Student: The target is a HotDog ACOT-type domain-containing protein: MNSPLIKYSQIVMPQDANVLNTLFGGQMVSWMDIAAAKAVHRFLKGTPADAALTRAIDAIEFKETVHVGNWVNFESQVTSTGRSSINIQVDAYKETKSVERLLACTARFTFVSVKKSDDGSYLKIEHNKNI

The starting binder is an antibody Fv: VH: EVQLVESGGGLIQPGGSLRLSCVVSGFSYITKELSWIRQAPGKGLEWVSVILGLIYTDYADSVKGRFTISRDSSQNTLYLQMNSLRAEDTAVYYCAREFNDEYAWGQGTLVTVSS VL: DIQMTQSPSPLSASVGDRVTITCQASQDIGRGLNWYQQKPGKAPKLLIHDAYNRAAGVPSRFSGSGSGTDFTFTISSLQPEDIATYYCQQDISFLPTFGGGTKVEIK

Here is the predicted structure of the unmutated complex.
Amino acid sequence: MNSPLIKYSQIVMPQDANVLNTLFGGQMVSWMDIAAAKAVHRFLKGTPADAALTRAIDAIEFKETVHVGNWVNFESQVTSTGRSSINIQVDAYKETKSVERLLACTARFTFVSVKKSDDGSYLKIEHNKNI
Amino acid sequence: EVQLVESGGGLIQPGGSLRLSCVVSGFSYITKELSWIRQAPGKGLEWVSVILGLIYTDYADSVKGRFTISRDSSQNTLYLQMNSLRAEDTAVYYCAREFNDEYAWGQGTLVTVSS
Amino acid sequence: DIQMTQSPSPLSASVGDRVTITCQASQDIGRGLNWYQQKPGKAPKLLIHDAYNRAAGVPSRFSGSGSGTDFTFTISSLQPEDIATYYCQQDISFLPTFGGGTKVEIK
Repeated sequence: MNSPLIKYSQIVMPQDANVLNTLFGGQMVSWMDIAAAKAVHRFLKGTPADAALTRAIDAIEFKETVHVGNWVNFESQVTSTGRSSINIQVDAYKETKSVERLLACTARFTFVSVKKSDDGSYLKIEHNKNI
Repeated sequence: EVQLVESGGGLIQPGGSLRLSCVVSGFSYITKELSWIRQAPGKGLEWVSVILGLIYTDYADSVKGRFTISRDSSQNTLYLQMNSLRAEDTAVYYCAREFNDEYAWGQGTLVTVSS
Repeated sequence: DIQMTQSPSPLSASVGDRVTITCQASQDIGRGLNWYQQKPGKAPKLLIHDAYNRAAGVPSRFSGSGSGTDFTFTISSLQPEDIATYYCQQDISFLPTFGGGTKVEIK
């Protein structure tokens, strides 16, 4: 059974961009982390996990510049799991006035499922789910 | 092949500061779970600090407020800023990188805090 | 913090002996326990993760078992190159803790 594709969108505002109206790479990564977190949140429903923390981000490729006024449409999907780890593919598509769908950025995220202990710290916990 | 090389150790007086570096090779610039672990001479191992994801950091109680972990992803370099050093901070400091629930370790750098 | 109590320390054995090291956690850690080998002057090397999974390239004479709070590490037939200190480590915390170590010596 395949994990569902999770969709999420942002519009690029002037505060997200440099003086040339180009989206900051760091802002793109932050949005992709949120998109990954949404997929993880859905995946972990019904498990003992209270939350998940981002462990790693890799294989990031910036393929197209994105500008103020563009929409960025994120697609995220769980691709594999470990004992407490969850791997997510995130793709960010640029949409402009001409209604194009261009892959602008891609990355892999790894999250770890956690439970809050009695002293307030987070501990890694098995999620017991597969895709 | 992933390799980790620590540097920046040396002899320092109590109250002094040092910055350790760990160059992580074998991958492009990527955020990873990275850690510092120390071992005092003739003693066991202590996990000192961890950085993961974009902003999550944590520290052993023995070093909170004195040590700061950070990373420069453009150079694949992990740092440990150690301030207000004490004699009990004398140890070999290892960096480690997590991958698939395993840790790869560097060879360590010695920090000696002595008058 | 999750305390890890390791025994025996030290341990002397002969080549070919079965060596058993135990580790007890101060709370339930599930299978979140690793075993490391450290030779003098070297960094620790992971042998067993998740209580019983051998890391890549680790000889089959090394094994682990247990869950919850009580864990066992076994060398089925001690070899001369196995002289080292062995550590257990819980990894369910983001700052894992180690046992005190077991130095294994050849008689």

How does it sit?

Tutor: Every structure and outcome here is computed, and none is measured. Binder residues carry HC or LC for the heavy or light chain, each numbered sequentially.

The heavy chain lies along a target strand, with backbone hydrogen bonds from HC T31 and HC G53. HC E33, HC E98 and HC D101 form salt bridges with target R55, and HC K32 with target D58. LC F94 rests against target L53, V112, V114, Y122 and K124.

Student: Does the HC L54H mutant lose or gain affinity relative to the start?

Tutor: It loses predicted affinity. Leucine nestles against target V29, D33 and I57, whereas histidine finds no stable contact, and the salt bridge to target D58 also goes. This largely hydrophobic patch probably suits an aliphatic side chain better than a polar ring. The start remains the parent sequence.

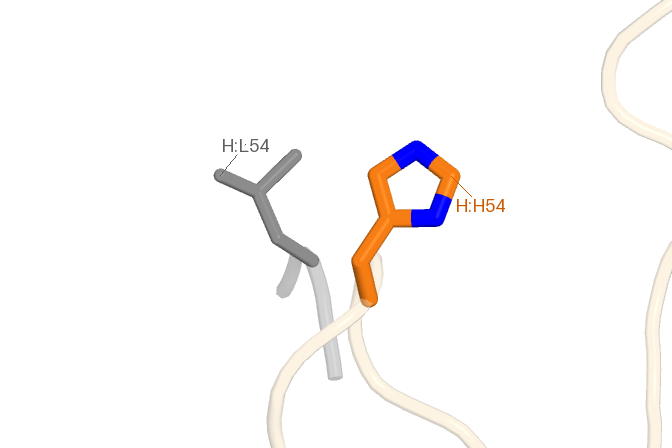
HC L54H, with the old binder laid onto the new pose: old side chain gray, new orange, and no target residue (otherwise blue) near enough to draw. Only one of the repeated predictions is pictured each time, with dashes for its possible hydrogen bonds; the text counts only contacts that most of the models share.

Student: Is HC T31Y harmful or helpful?

Tutor: Helpful, according to the prediction. Tyrosine keeps threonine's backbone hydrogen bond and packing with target I57 and also reaches target I60, so the larger ring plausibly buries more hydrophobic surface. This mutant becomes the parent sequence.

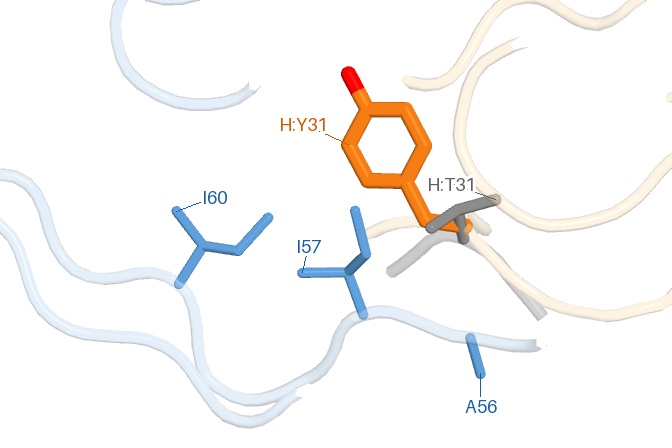
HC T31Y with target A56, I57 and I60.

Student: Is the mutant with HC K32Y, HC L52Q, HC E98D and LC D50E an improvement or a regression?

Tutor: A large predicted regression. The old heavy-chain residues engage target D58 and R55. Removing a charge, adding polarity and shortening an acid could disturb those contacts, but the mutant cannot be placed reliably, so the cause is uncertain.

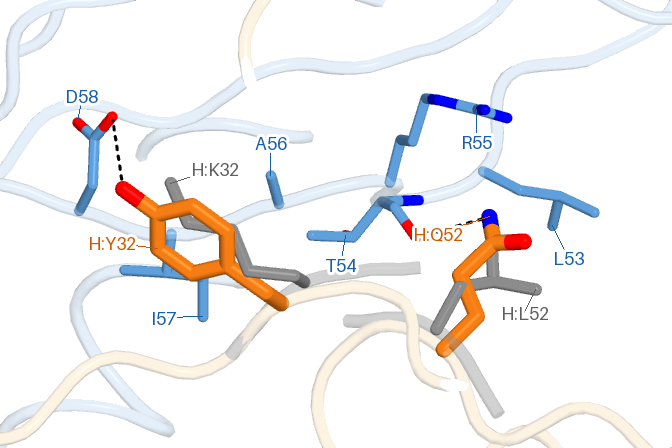
HC L52Q and HC K32Y with target residues L53 through D58.

Student: Do HC L52A, HC Y56M, LC D91N and LC S93V push affinity up or down?

Tutor: Far down, as modelled. In the parent sequence, HC L52 leans on target R55, and HC Y56 on target L53 and Y122. Losing that packing may matter, but there is no trustworthy new pose to show it.

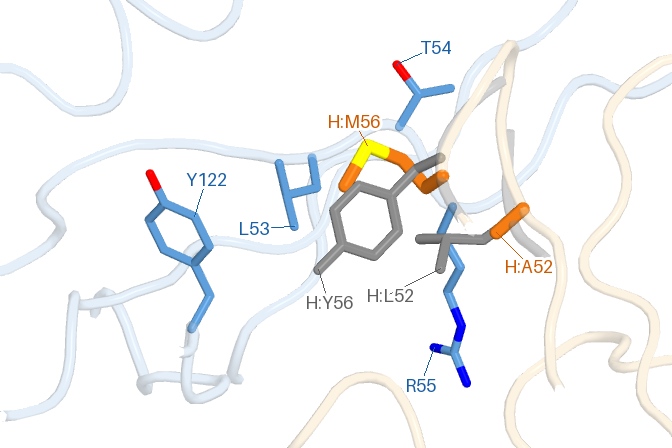
HC L52A and HC Y56M with target L53, T54, R55 and Y122.

Student: Does binding survive HC Y29F, HC D101G, HC Y103L and LC I92V intact?

Tutor: No, it is predicted to weaken greatly. Glycine cannot replace aspartate's salt bridge to target R55 and may loosen the loop. With the pose uncertain, no single change can be blamed.

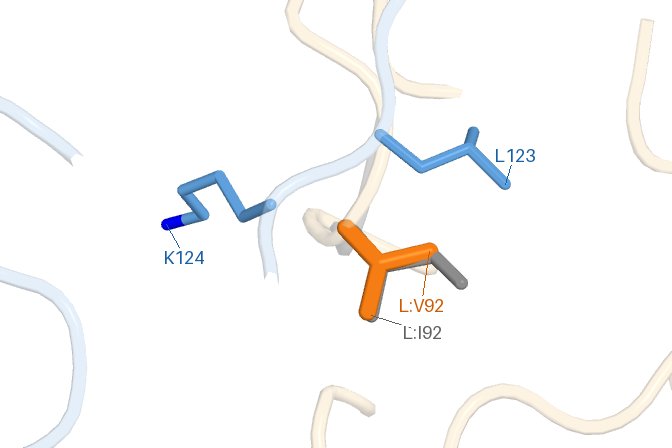
LC I92V with target L123 and K124.

Student: Is the mutant with HC Y29L, HC K32L, HC D101S and LC S93G a better binder than the parent sequence?

Tutor: No, it is expected to be far poorer. Neutral residues at HC 32 and HC 101 give up salt bridges to target D58 and R55, HC L29 has no lasting contact, and the binder shifts. Losing both bridges with little in return may be responsible.

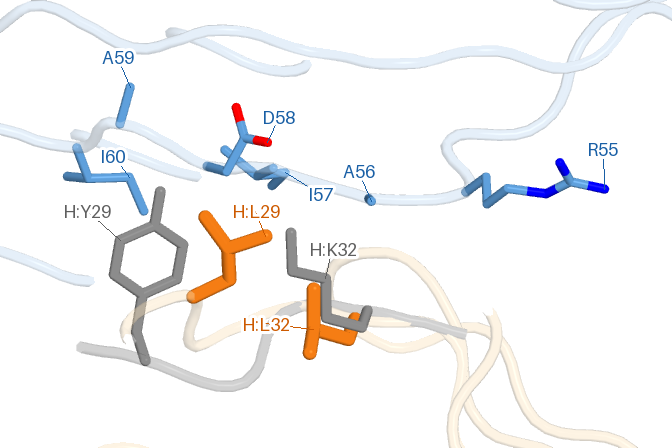
HC Y29L and HC K32L with target residues R55 through I60.

Student: Does the HC E98Y mutant lose or gain affinity?

Tutor: It loses computed affinity. Tyrosine still lies against target R55, but glutamate's salt bridge disappears, as does the one from HC D101. Packing alone apparently cannot replace a negative charge here.

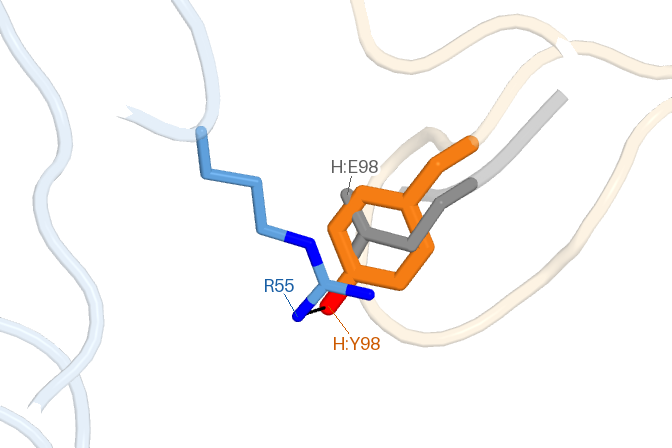
HC E98Y with target R55.

Student: Are HC K32Q, HC L52M, LC G30S and LC G32F harmful or helpful?

Tutor: Helpful, the prediction suggests. Neither light-chain glycine holds a steady contact. Now LC S30 hydrogen-bonds to target E126, and LC F32 covers target S84, K124, I125 and E126. HC M52 adds target L53 to its contact with R55, while HC Q32 trades the bridge to target D58 for packing against A56. Filling unused space probably helps, though the credit cannot be divided. All four enter the parent sequence.

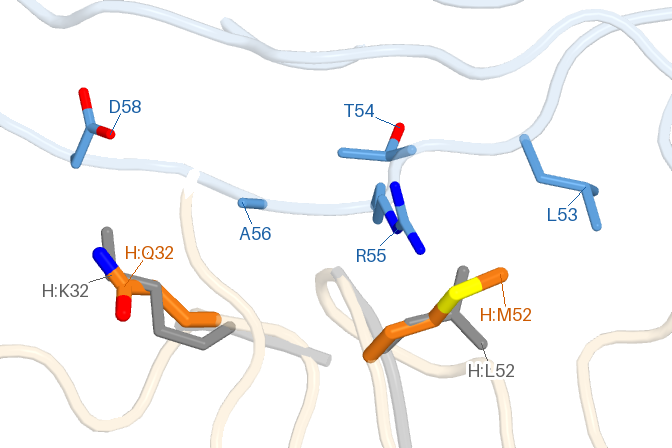
HC L52M and HC K32Q with target L53, R55, A56 and D58.

Student: Is the mutant with HC D101G, LC R31K, LC F32L and LC F94E an improvement or a regression?

Tutor: A severe predicted regression, with no dependable pose. It removes two well-packed rings and a salt bridge. Burying glutamate beside hydrophobic target L53, V112 and V114 would probably be costly, but that change is not isolated.

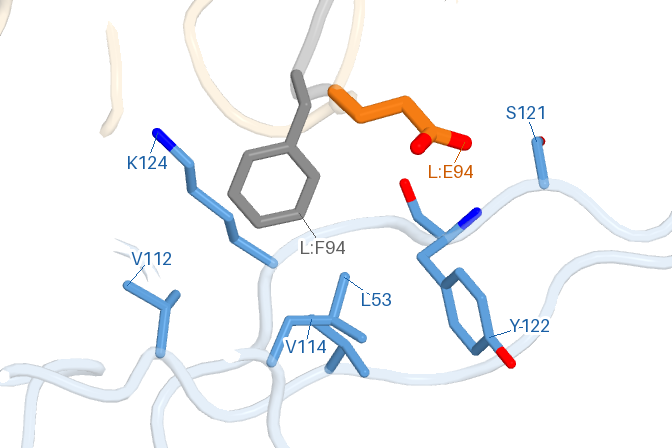
LC F94E, laid onto the earlier design's pose, with target L53, V112, V114, Y122 and K124.

Student: Do HC Y31H, HC L54I, HC Y56F and LC F94L push affinity up or down?

Tutor: Down, in the prediction. HC H31 loses target I60, HC I54 loses target S30, and HC F56 slips off target L53. LC L94 touches target Y122 and K124 but misses L53, V112 and V114. Thinner packing overall seems the likely cause.

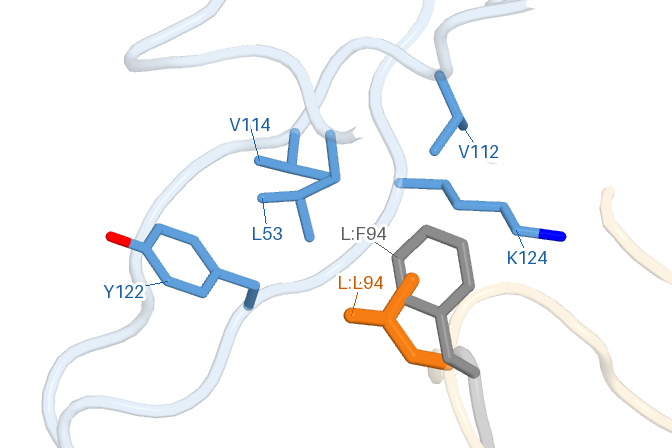
LC F94L with target L53, V112, V114, Y122 and K124.

Student: Does binding survive HC I30S, HC Y56F, HC D101N and LC D91S intact?

Tutor: Yes, and it is predicted to improve. HC S30 gains contact with target D58, HC F56 here stays on target L53, and HC Y29 settles against target I60. Salt bridges to target R55 and K124 go, but HC N101 and LC S91 hydrogen-bond to those residues, so these two acids appear dispensable in this setting. The contacts do not clearly explain the gain. This mutant becomes the parent sequence.

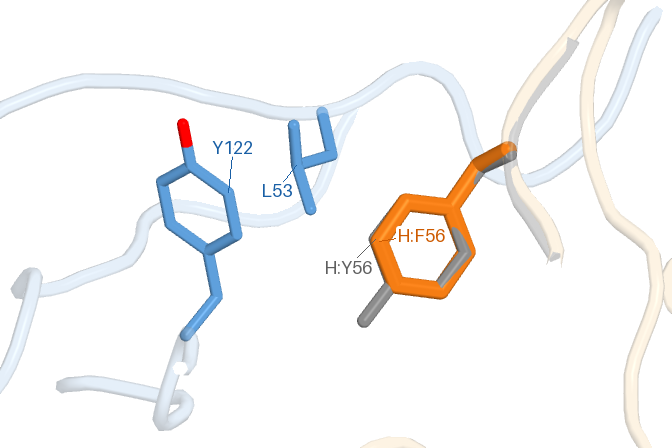
HC Y56F with target L53 and Y122.

Student: Is the mutant with HC G53F, HC N101S, LC R31H and LC F94Y a better binder than the parent sequence?

Tutor: No, it is modelled as much poorer, and its placement is unreliable. HC G53 bonds backbone to backbone with target R55, probably leaving little room for a ring. Tyrosine at LC 94 would also bring a hydroxyl to a hydrophobic patch. Both explanations are tentative.

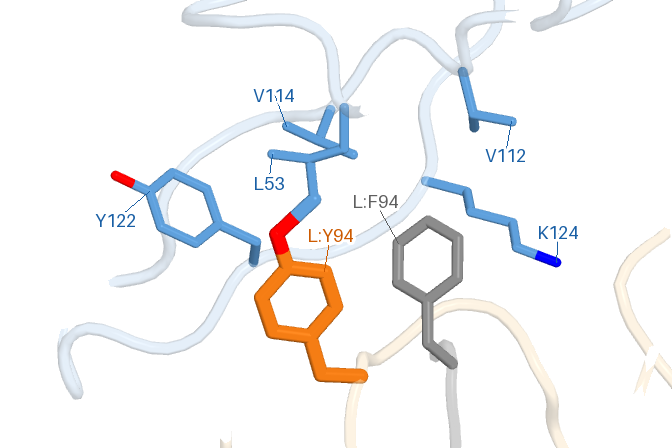
LC F94Y with target L53, V112, V114, Y122 and K124.

Student: Does the mutant with HC Y29M, HC F56Y, HC N101Q and LC I92N lose or gain affinity?

Tutor: It loses predicted affinity. HC M29 lacks the ring's contacts with target I60 and F62, and HC Q101 drops the hydrogen bond to target R55. LC N92 keeps its backbone bond but loses packing against target L123 and K124, while HC Y56 still meets target L53. New hydrogen bonds from HC Q32 to target I57 and D58 apparently cannot compensate.

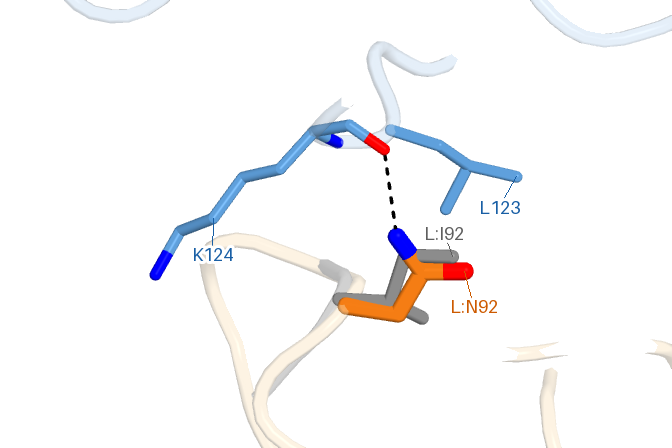
LC I92N with target L123 and K124.

Student: Is HC Q32K harmful or helpful?

Tutor: Neither, apparently: predicted binding is about the same. Glutamine only grazes the target, while lysine restores the salt bridge to target D58. HC S30 loses its contact with that residue, which may offset the gain. The parent sequence stays.

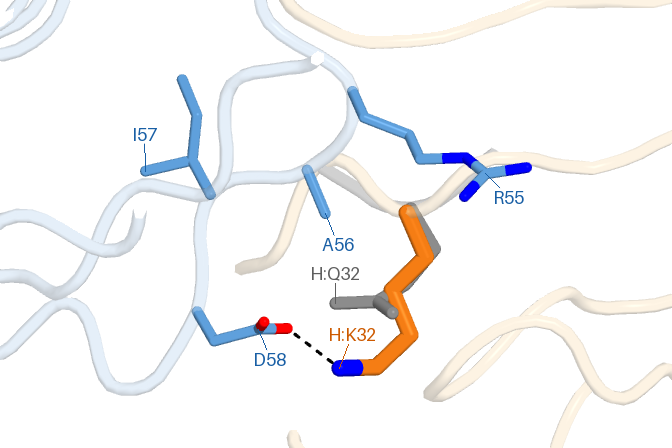
HC Q32K with target R55, A56, I57 and D58.

Student: Which design is best overall?

Tutor: The one carrying HC I30S, T31Y, K32Q, L52M, Y56F and D101N, with LC G30S, G32F and D91S. It is predicted to bind far better than the start, with a confidently modelled interface: VH: EVQLVESGGGLIQPGGSLRLSCVVSGFSYSYQELSWIRQAPGKGLEWVSVIMGLIFTDYADSVKGRFTISRDSSQNTLYLQMNSLRAEDTAVYYCAREFNNEYAWGQGTLVTVSS VL: DIQMTQSPSPLSASVGDRVTITCQASQDISRFLNWYQQKPGKAPKLLIHDAYNRAAGVPSRFSGSGSGTDFTFTISSLQPEDIATYYCQQSISFLPTFGGGTKVEIK

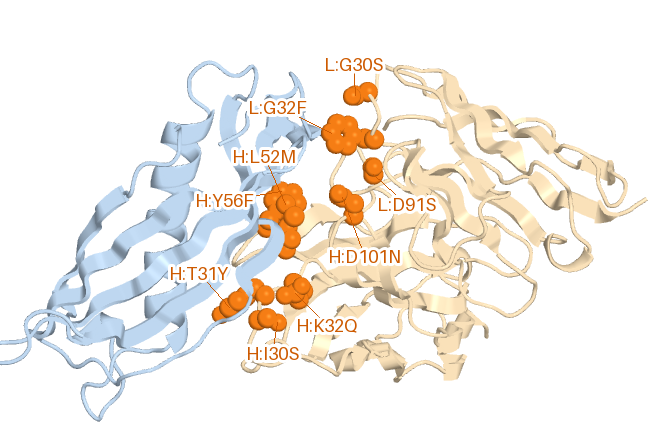
The final complex, target pale blue and binder pale orange, with side chains that differ from the start as orange spheres.

Student: What does this target want from a binder?

Tutor: The predictions favor backbone pairing with target R55 and I57, through HC G53 and HC Y31. Around target R55 they favor an acid at HC 98, accompanied by HC E33 and a hydrogen-bonding asparagine at HC 101. HC 32 accepts glutamine or lysine.

They also favor broad packing: HC Y31 and HC Y29 at target I60, HC L54 at target V29 and I57, and HC M52 and HC F56 at target L53. LC F94 covers target V112 and V114, while LC F32 and LC I92 cover the stretch around target K124.

They disfavor histidine at HC 54 and tyrosine at HC 98. Less certainly, since those changes come in groups, they disfavor bulk at HC 53, glycine or serine at HC 101, and smaller or more polar residues at LC 94.